Biochemist: What surface does this minibinder cover on its target, a DUF2332 domain-containing protein from Actinomycetota?

The target sequence is: MSSKREVFLDQAESSAPRSPLYAELCRRFADDPRIDPIVGAEPAWDAPLRLLGGLHALVLSGRASWGDIEGALEEHADFLSRAVADRPVQTNEVQRCWVLLPCFLELARLSGHTRLDLVELGPSAGLNLMWDRYRYVYEAGDWGPEDAALTLRGRERRPVPPELLELRPRIGRRVGIDLAPVDVTTDEGALHLKSFIWGDQVHRLELLDRAIQTLREAPPQLIRGDIADELPRVLANRSKAALTVVWQTSVLGYVPDDSRRRVYEALAEAGAERPLGWISAGSSRRPPEHEWALKVRLWPAHESSVVAHADYHGAWLEWVE

The starting binder is: HARKATLDELRTAFRRFMVIYRANSGSEFDGKPVRAFNRELKQLGYEPISEAMVKRLHDEYFA

Structure prediction before any mutation:
């Protein structure tokens, strides 16, 4: 079996539960020599996702159709080659806000603060910095503006405490730190981000469009930089009138060990001076499932604790406390 | 010529790989994660590693 064929058949199997379109296209590409100049003889493991992202960008911009992929491969081969080579797979999953909101509300409860300032590590486009402007549905009730452009819902395996949903902290500052932020205030940036949503996941595309609309009304501050370098500066200038809440979702596993240590040192130093909130979404020790553990800490008075387990994509949550 | 990755290089590569892999697959240890990660190592210029070593990196990642 050729390297290309193996890579595409592996992705076809991975895509099948969630995208019949992508599974079918990957099976077709596995045996199609026309993509060989685009992906190479020894493609990376994620080359199918990058190729499909390039194709989706063409479809979204009206330059191609899922019904004529052969035409797209012929007409746009150079663009698709560059997409495979130079456009890493990117995500900014707004649905994750549905599992994160209760963590912010828990920090508001623990601290007694009615104003939060937000700092996200690795926000990509910063759509999750806008979480307070979305509407949310839980078993115990709804949260958020009645006129929000989008509504988030999910499955509660164990429900969020009703008393948390009564809290209404006001959000002040919204800051993100990312090595490569995506500027979705531009049409090019919005298209780039949308292109990595799988082409038949129409609901996810709709959510992303509405989140971009929300962000454009009040864009957050996105700082281009290394989180280990920038976080101390951001914390040094934080307001005394608000609780600053810093969070990450699967970013700290991505950075070098020294950078991770420096992030935790910055948090501990700032938290020793006055109250600081932290939310960390990382891997759970609950085999056999690869769940998120949602950890909350309020410095200096509280220890870190797991408050919930959740789906990596935000589809379900299980409250612990 | 591919070279042996150090353990720290393997840890860094595996963490980055897992962020995207989990987003786009089930992230279970079957034949796919071992092949996919060794393909990533090849792209980075490293020699492949054993299934046992991939399992060690995985267990460490979730510890």
């Amino acid at each position: 079996m050729s390297s290309k064929r193996e890579v595409f058949l592996d992705q076809a199997e991975s895509s099948a539960p969630r995208s019949p379109l992508y599974a079918e296209l990957c099976r077709r590409f596995a045996d199609d020599p026309r993509i060989d100049p685009i992906v190479g003889a020894e493609p990376a493991w994620d080359a199918p996702l990058r190729l499909l992202g390039g194709l989706h960008a063409l479809v979204l911009s009206g330059r191609a159709s899922w019904g004529d992929i052969e035409g797209a491969l012929e007409e746009h081969a150079d663009f698709l080659s560059r997409a495979v080579a130079d456009r890493p797979v990117q995500t900014n999953e707004v649905q994750r806000c549905w599992v994160l909101l209760p963590c912010f509300l828990e920090l508001a409860r623990l601290s007694g603060h009615t104003r939060l300032d937000l700092v996200e590590l690795g926000p990509s486009a910063g759509l999750n910095l806008m979480w307070d402007r979305y509407r949310y549905v839980y078993e115990a009730g709804d949260w958020g503006p009645e006129d929000a452009a989008l509504t988030l819902r999910g499955r509660e395996r164990r429900p969020v405490p009703p008393e948390l949903l009564e809290l209404r902290p006001r959000i002040g500052r919204r800051v993100g730190i990312d090595l490569a932020p995506v500027d979705v205030t531009t049409d090019e940036g919005a298209l780039h981000l949308k292109s990595f949503i799988w082409g038949d996941q129409v609901h996810r595309l709709e959510l992303l469009d509405r989140a971009i609309q929300t962000l454009r009304e009040a864009p957050p501050q996105l700082i281009r930089g290394d989180i280990a370098d920038e976080l101390p500066r951001v914390l040094a200038n934080r307001s005394k009138a608000a609780l600053t809440v810093v969070w990450q979702t699967s970013v700290l596993g991505y950075v070098p060990d020294d950078s991770r240590r420096r992030v935790y040192e910055a948090l501990a130093e700032a938290g020793a001076e006055r109250p600081l909130g932290w939310i960390s979404a990382g891997s759970s020790r609950r085999p056999p499932e690869h769940e998120w553990a949602l950890k909350v800490r309020l410095w200096p008075a509280h220890e870190s604790s797991v408050v919930a387990h959740a789906d990596y994509h935000g589809a379900w949550l299980e409250w612990v406390e | 010529h591919a070279r042996k990755a150090t353990l720290d290089e393997l840890r860094t590569a595996f963490r980055r790989f897992m962020v995207i892999y989990r987003a786009n697959s089930g992230s279970e240890f079957d034949g796919k994660p071992v092949r996919a990660f060794n393909r990533e190592l090849k792209q980075l210029g490293y020699e492949p590693i054993s299934e046992a070593m991939v399992k060690r990196l995985h267990d460490e990642y979730f510890a």

Structural biologist: It covers a hydrophobic patch around target Trp45, Leu49 and Val89, an acidic helix bearing Glu6, Asp10 and Glu13, and a region including Tyr254, Ser283 and Tyr312. The binder's first two helices make most of the contacts. All structures and binding outcomes here are computed, not measured.

Biochemist: What happens with the binder changes Ser27Ala and Ala63Ser?

Structural biologist: Ser27, in a loop, rests against target His290, and the terminal Ala63 has a backbone hydrogen bond to target Arg285. The mutant comes out far ahead in the prediction and becomes the parent sequence. Neither new residue holds a steady contact in this model, so the contacts don't explain the gain.

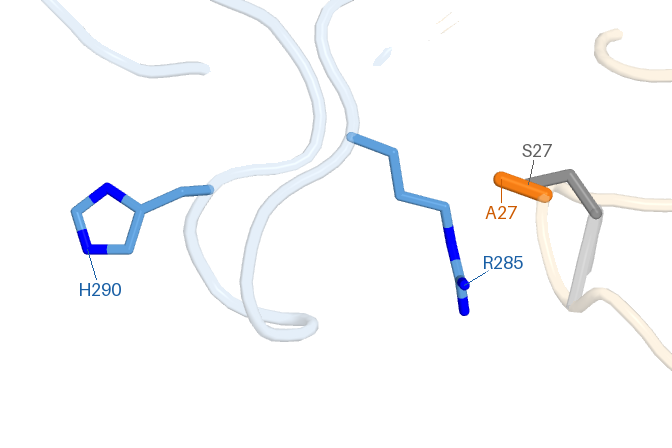
Ser27Ala is shown with the old side chain gray, the new one orange, and target Arg285 and His290 blue. Each close-up shows one of several predicted models, with close polar atoms joined by dashes; a bond that most other predictions lack is treated as absent in the text.

Biochemist: And Ile20Val with Arg22Gln?

Structural biologist: Both sit in the first helix. Ile20 lies against target Trp45 and Val89, while Arg22 touches target Tyr312 and hydrogen-bonds to Ser283 and the Glu291 backbone. Predicted binding is much weaker, and the parent sequence stays. The mutant cannot be placed reliably. Either shortened side chain could be responsible.

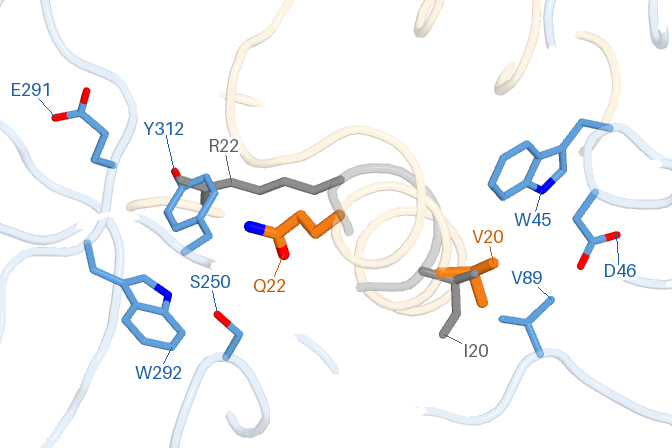
Arg22Gln and Ile20Val are shown with target residues including Trp45, Val89, Glu291 and Tyr312.

Biochemist: What about Arg15Val and Phe62Trp?

Structural biologist: Arg15, in the first helix, meets target Gly253 near the like-charged Arg260. Phe62, in the third, grazes target Ser283, Ser284 and Arg285. Predicted affinity falls sharply, so neither change is kept. Val15 contacts target Gly253 and Tyr254, and Trp62 meets Ser283, Glu289 and His290, but binder Lys32 loses target Asp10. Local packing may come at a cost elsewhere.

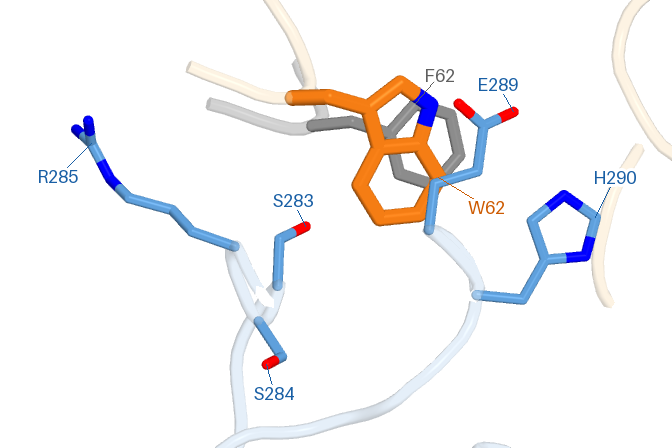
Phe62Trp is shown beside target Ser283, Ser284, Arg285, Glu289 and His290.

Biochemist: How do Asn24Arg and Arg35Ile fare?

Structural biologist: Asn24, in the first helix, nestles against target Leu49 and Trp198. Arg35, in the second, touches target Glu6 and forms a salt bridge with Asp10. The pair is predicted to diminish binding greatly and is dropped. No dependable pose emerges. Arginine may crowd a hydrophobic spot, and isoleucine cannot supply the salt bridge.

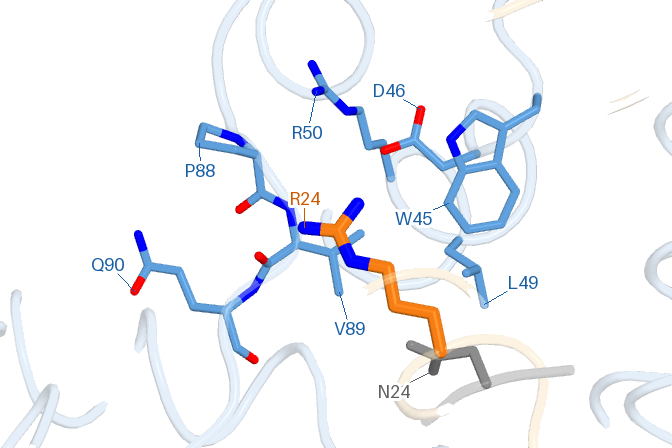
Asn24Arg is overlaid on the parent's pose near target Trp45, Leu49, Arg50 and Val89.

Biochemist: What if Arg22Gln comes with Ile49Val?

Structural biologist: Arg22 engages target Ser283, Glu291 and Tyr312, while the binder's loop residue Ile49 has no lasting target contact. Predicted affinity rises, making this the parent sequence. Gln22 keeps the Ser283 hydrogen bond and the Tyr312 contact, and Val49 stays off the interface. Binder Arg16 gains a hydrogen bond to the target Tyr254 backbone, binder Ala23 settles against Tyr312, and binder Asn24 trades target Trp198 for a hydrogen bond to Gln11. Neither change earns sole credit, but position 22 apparently needs no charge, which casts suspicion on Ile20Val in the earlier pairing.

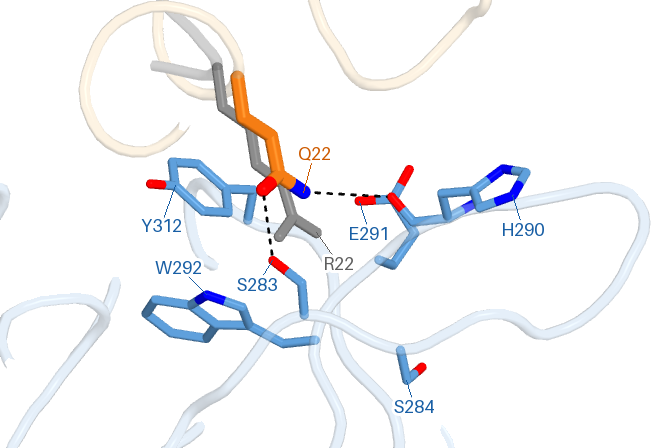
Arg22Gln is shown with target residues including Ser283, Glu291 and Tyr312.

Biochemist: What do Phe17Asp and Asn24Thr do?

Structural biologist: Phe17, in the first helix, leans on target Trp45. Asn24 touches target Leu49 and hydrogen-bonds to Gln11 and, through its backbone, Arg18. This mutant comes out far behind in the prediction and is set aside. Its placement is uncertain. Aspartate is probably a poor partner for the tryptophan ring, though branched threonine could also strain the helix.

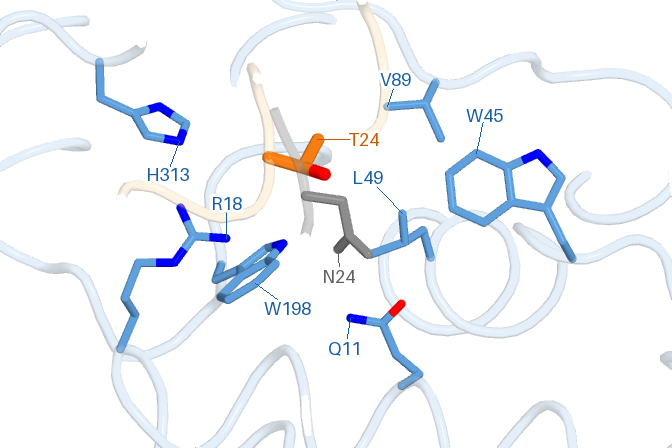
Asn24Thr is overlaid on the parent's pose near target Gln11, Arg18, Leu49 and Trp198.

Biochemist: And Ile20Val with Ser63Ala?

Structural biologist: In this parent sequence, Ile20 contacts target Trp45, and Ser63 has no steady partner. Predicted binding is far weaker, so both stay as they are. There is no trustworthy pose. Valine's second appearance in a large loss suggests that isoleucine's extra carbon matters, although Ser63Ala also undoes part of an earlier favorable pair.

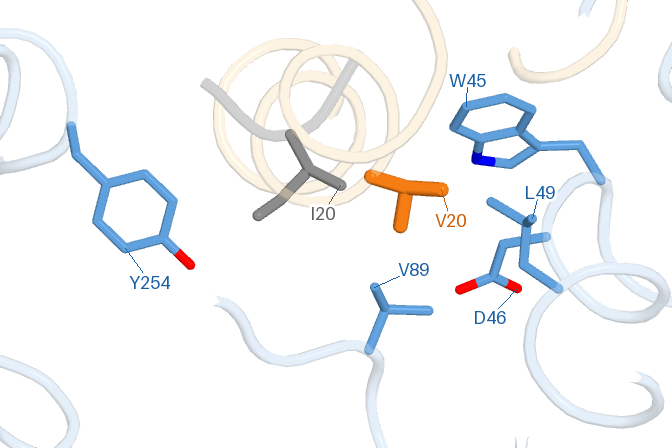
Ile20Val is shown with target residues including Trp45, Leu49 and Val89.

Biochemist: What about Phe17Ile and Arg39Leu?

Structural biologist: Both original residues touch target Trp45. From the second helix, Arg39 also contacts target Val7, hydrogen-bonds to Ser3 and forms a salt bridge with Glu6. Predicted affinity falls steeply, and the parent sequence stands. The model finds no convincing arrangement. Hydrophobicity alone may not replace an aromatic ring or arginine's polar interactions.

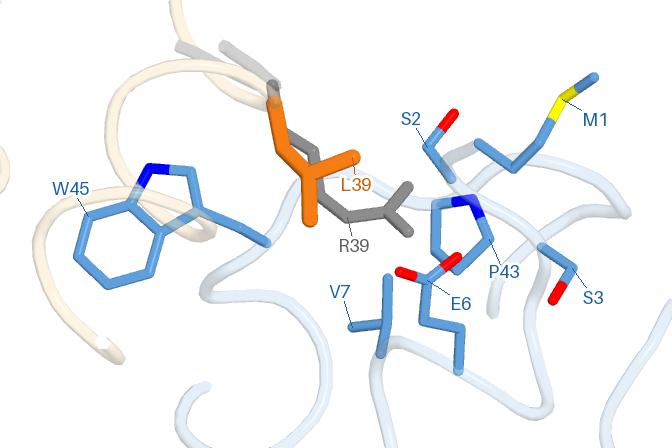
Arg39Leu is shown with target residues including Ser3, Glu6, Val7 and Trp45.

Biochemist: How about Ile20Trp with Gln43Tyr?

Structural biologist: Ile20 sits against target Trp45, and Gln43, in the second helix, against target Ala44. The prediction puts this mutant far behind, and it is discarded. Its binding geometry is unresolved. Tryptophan may be too bulky at position 20, but the tyrosine could contribute too.

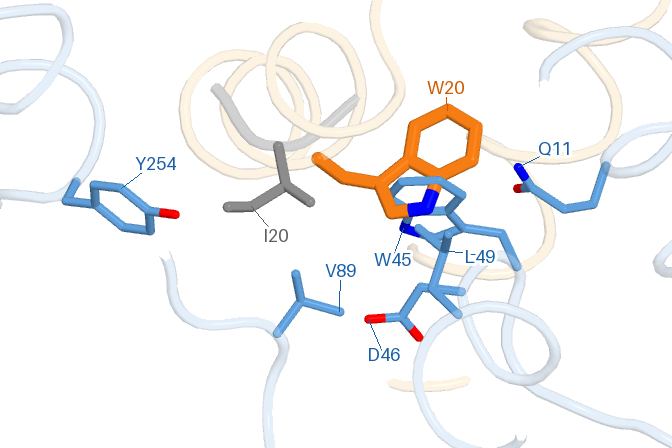
Ile20Trp is overlaid on the parent's pose near target Trp45, Leu49, Val89 and Tyr254.

Biochemist: What happens with Lys32Glu and Tyr61Phe?

Structural biologist: Lys32, in the second helix, lies along target Asp10 and Glu13, forming a salt bridge with the latter. Tyr61, in the third, touches target Ser283. These changes are predicted to diminish binding substantially and are not retained. The binder adopts a different pose, with Glu32 disengaged and Phe61 against target Gly253 and Tyr254, its backbone hydrogen-bonded to that of Gly253. Repulsion between glutamate and the acidic helix is a plausible cause.

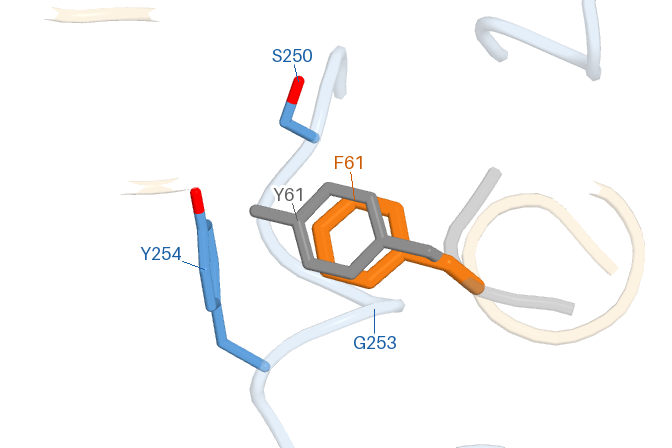
Tyr61Phe is shown near target Ser250, Gly253 and Tyr254, with the parent overlaid on the mutant's pose.

Biochemist: And Glu28Asp with Lys32Arg?

Structural biologist: Glu28, in a binder loop, has no persistent target contact, while Lys32 meets target Asp10 and Glu13. Predicted binding is stronger, and both changes enter the parent sequence. Arg32 preserves lysine's contacts and adds a hydrogen bond to target Ser14, while Asp28 remains unengaged. Binder Asn24 loses its bond to target Gln11, and binder Asp30 now lies near the like-charged target Glu13. Arginine's extra hydrogen bonding may outweigh those costs, though its effect isn't isolated.

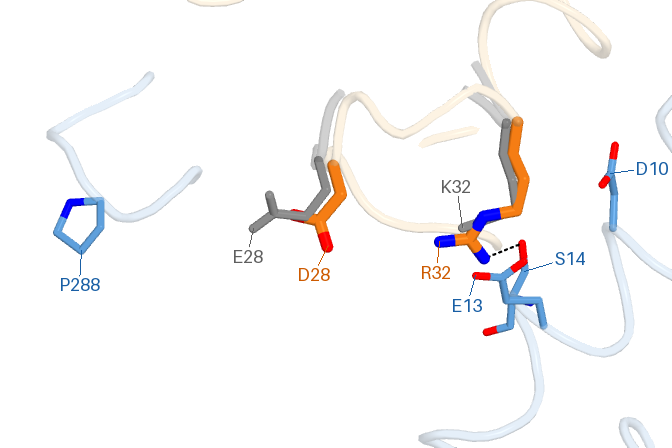
Lys32Arg and Glu28Asp are shown with target Asp10, Glu13, Ser14 and Pro288.

Biochemist: What do Phe17Met and Arg32Lys do?

Structural biologist: Phe17 contacts target Trp45, and Arg32 engages target Asp10, Glu13 and Ser14. There is a large fall in predicted affinity, so the parent sequence holds. No pose is well supported. Since earlier designs dock with lysine at position 32, losing the aromatic ring seems the likelier cause.

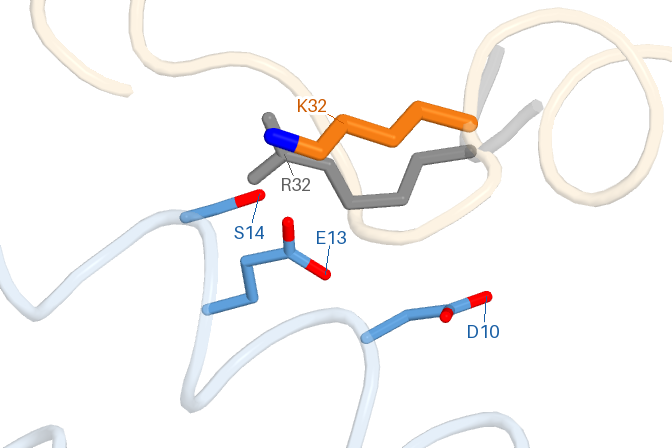
Arg32Lys is overlaid on the parent's pose beside target Asp10, Glu13 and Ser14.

Biochemist: And if Arg32Lys accompanies Ile20Val?

Structural biologist: Arg32 has those same partners, and Ile20 rests on target Trp45 and Val89. This mutant also comes out far behind in the prediction and is left out. Its position on the target is unclear. Ile20Val now accompanies a large loss with three different partners, suggesting that valine underfills the hydrophobic patch.

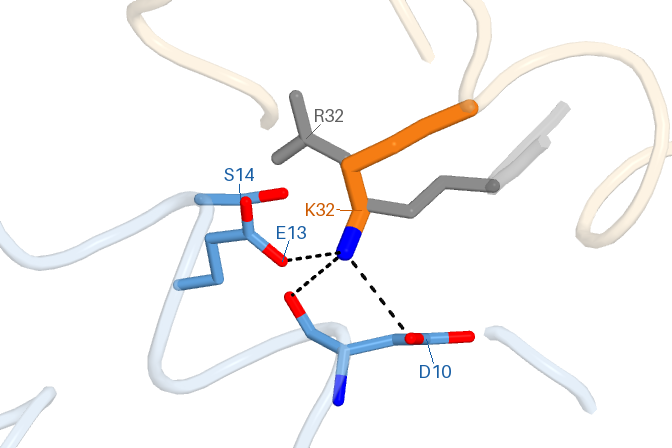
Arg32Lys is shown with target Asp10, Glu13 and Ser14.

Biochemist: What about Phe17Met with Asp28Glu?

Structural biologist: Phe17 lies against target Trp45, while Asp28 has no regular partner. Predicted binding is much weaker, and neither change is carried forward. Again the model cannot settle on a pose. Earlier designs accommodate Glu28, so this points toward methionine, whose flexible chain probably cannot match a flat ring against tryptophan.

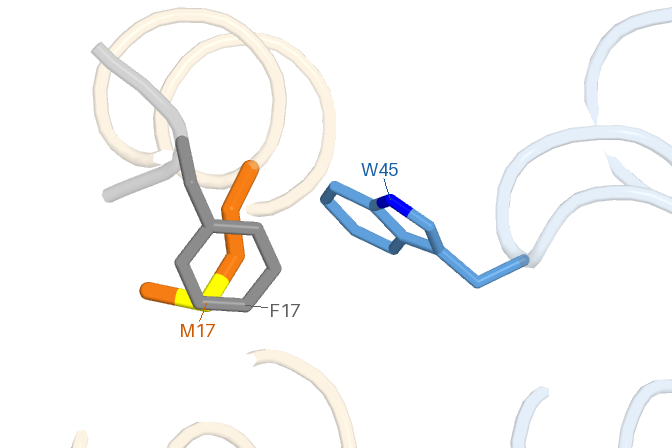
Phe17Met is shown beside target Trp45.

Biochemist: Which design comes out best overall?

Structural biologist: The one carrying Arg22Gln, Ser27Ala, Glu28Asp, Lys32Arg, Ile49Val and Ala63Ser. Its predicted binding is far stronger than the starting binder's, and its interface is modelled with confidence.

Its sequence is: HARKATLDELRTAFRRFMVIYQANSGADFDGRPVRAFNRELKQLGYEPVSEAMVKRLHDEYFS

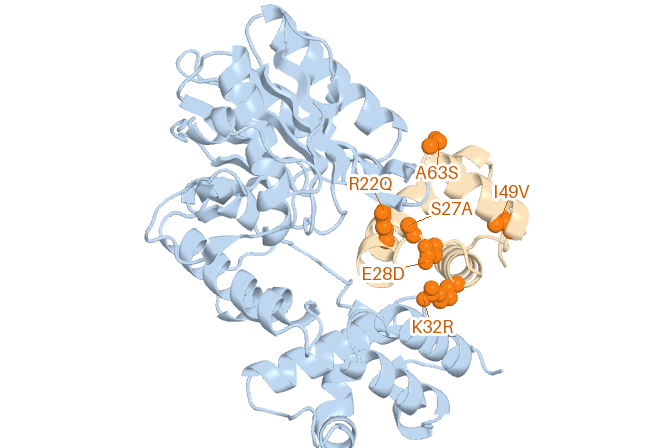
The whole final complex is shown with the target pale blue, the binder pale orange, and side chains that differ from the start as orange spheres.

Biochemist: So what does this target want from a binder?

Structural biologist: The predictions favor a close hydrophobic fit around target Trp45, with aromatic Phe17 and medium-sized Ile20 on the binder, supported by Tyr21 and Ala36. They also favor positive side chains facing the acidic helix: binder Arg32, Arg35 and Arg39 pair with target Glu13, Asp10 and Glu6, respectively. At binder position 22, neutral glutamine appears sufficient to engage target Ser283 and Tyr312, and at position 24, compact asparagine suits the space beside target Leu49.

Because the changes come in pairs, the cautions for single binder positions are inferences. The predictions argue against removing the ring at 17, shrinking or enlarging Ile20, putting arginine or threonine at 24, combining Val15 with Trp62, and removing or reversing the positive charges at 32, 35 and 39.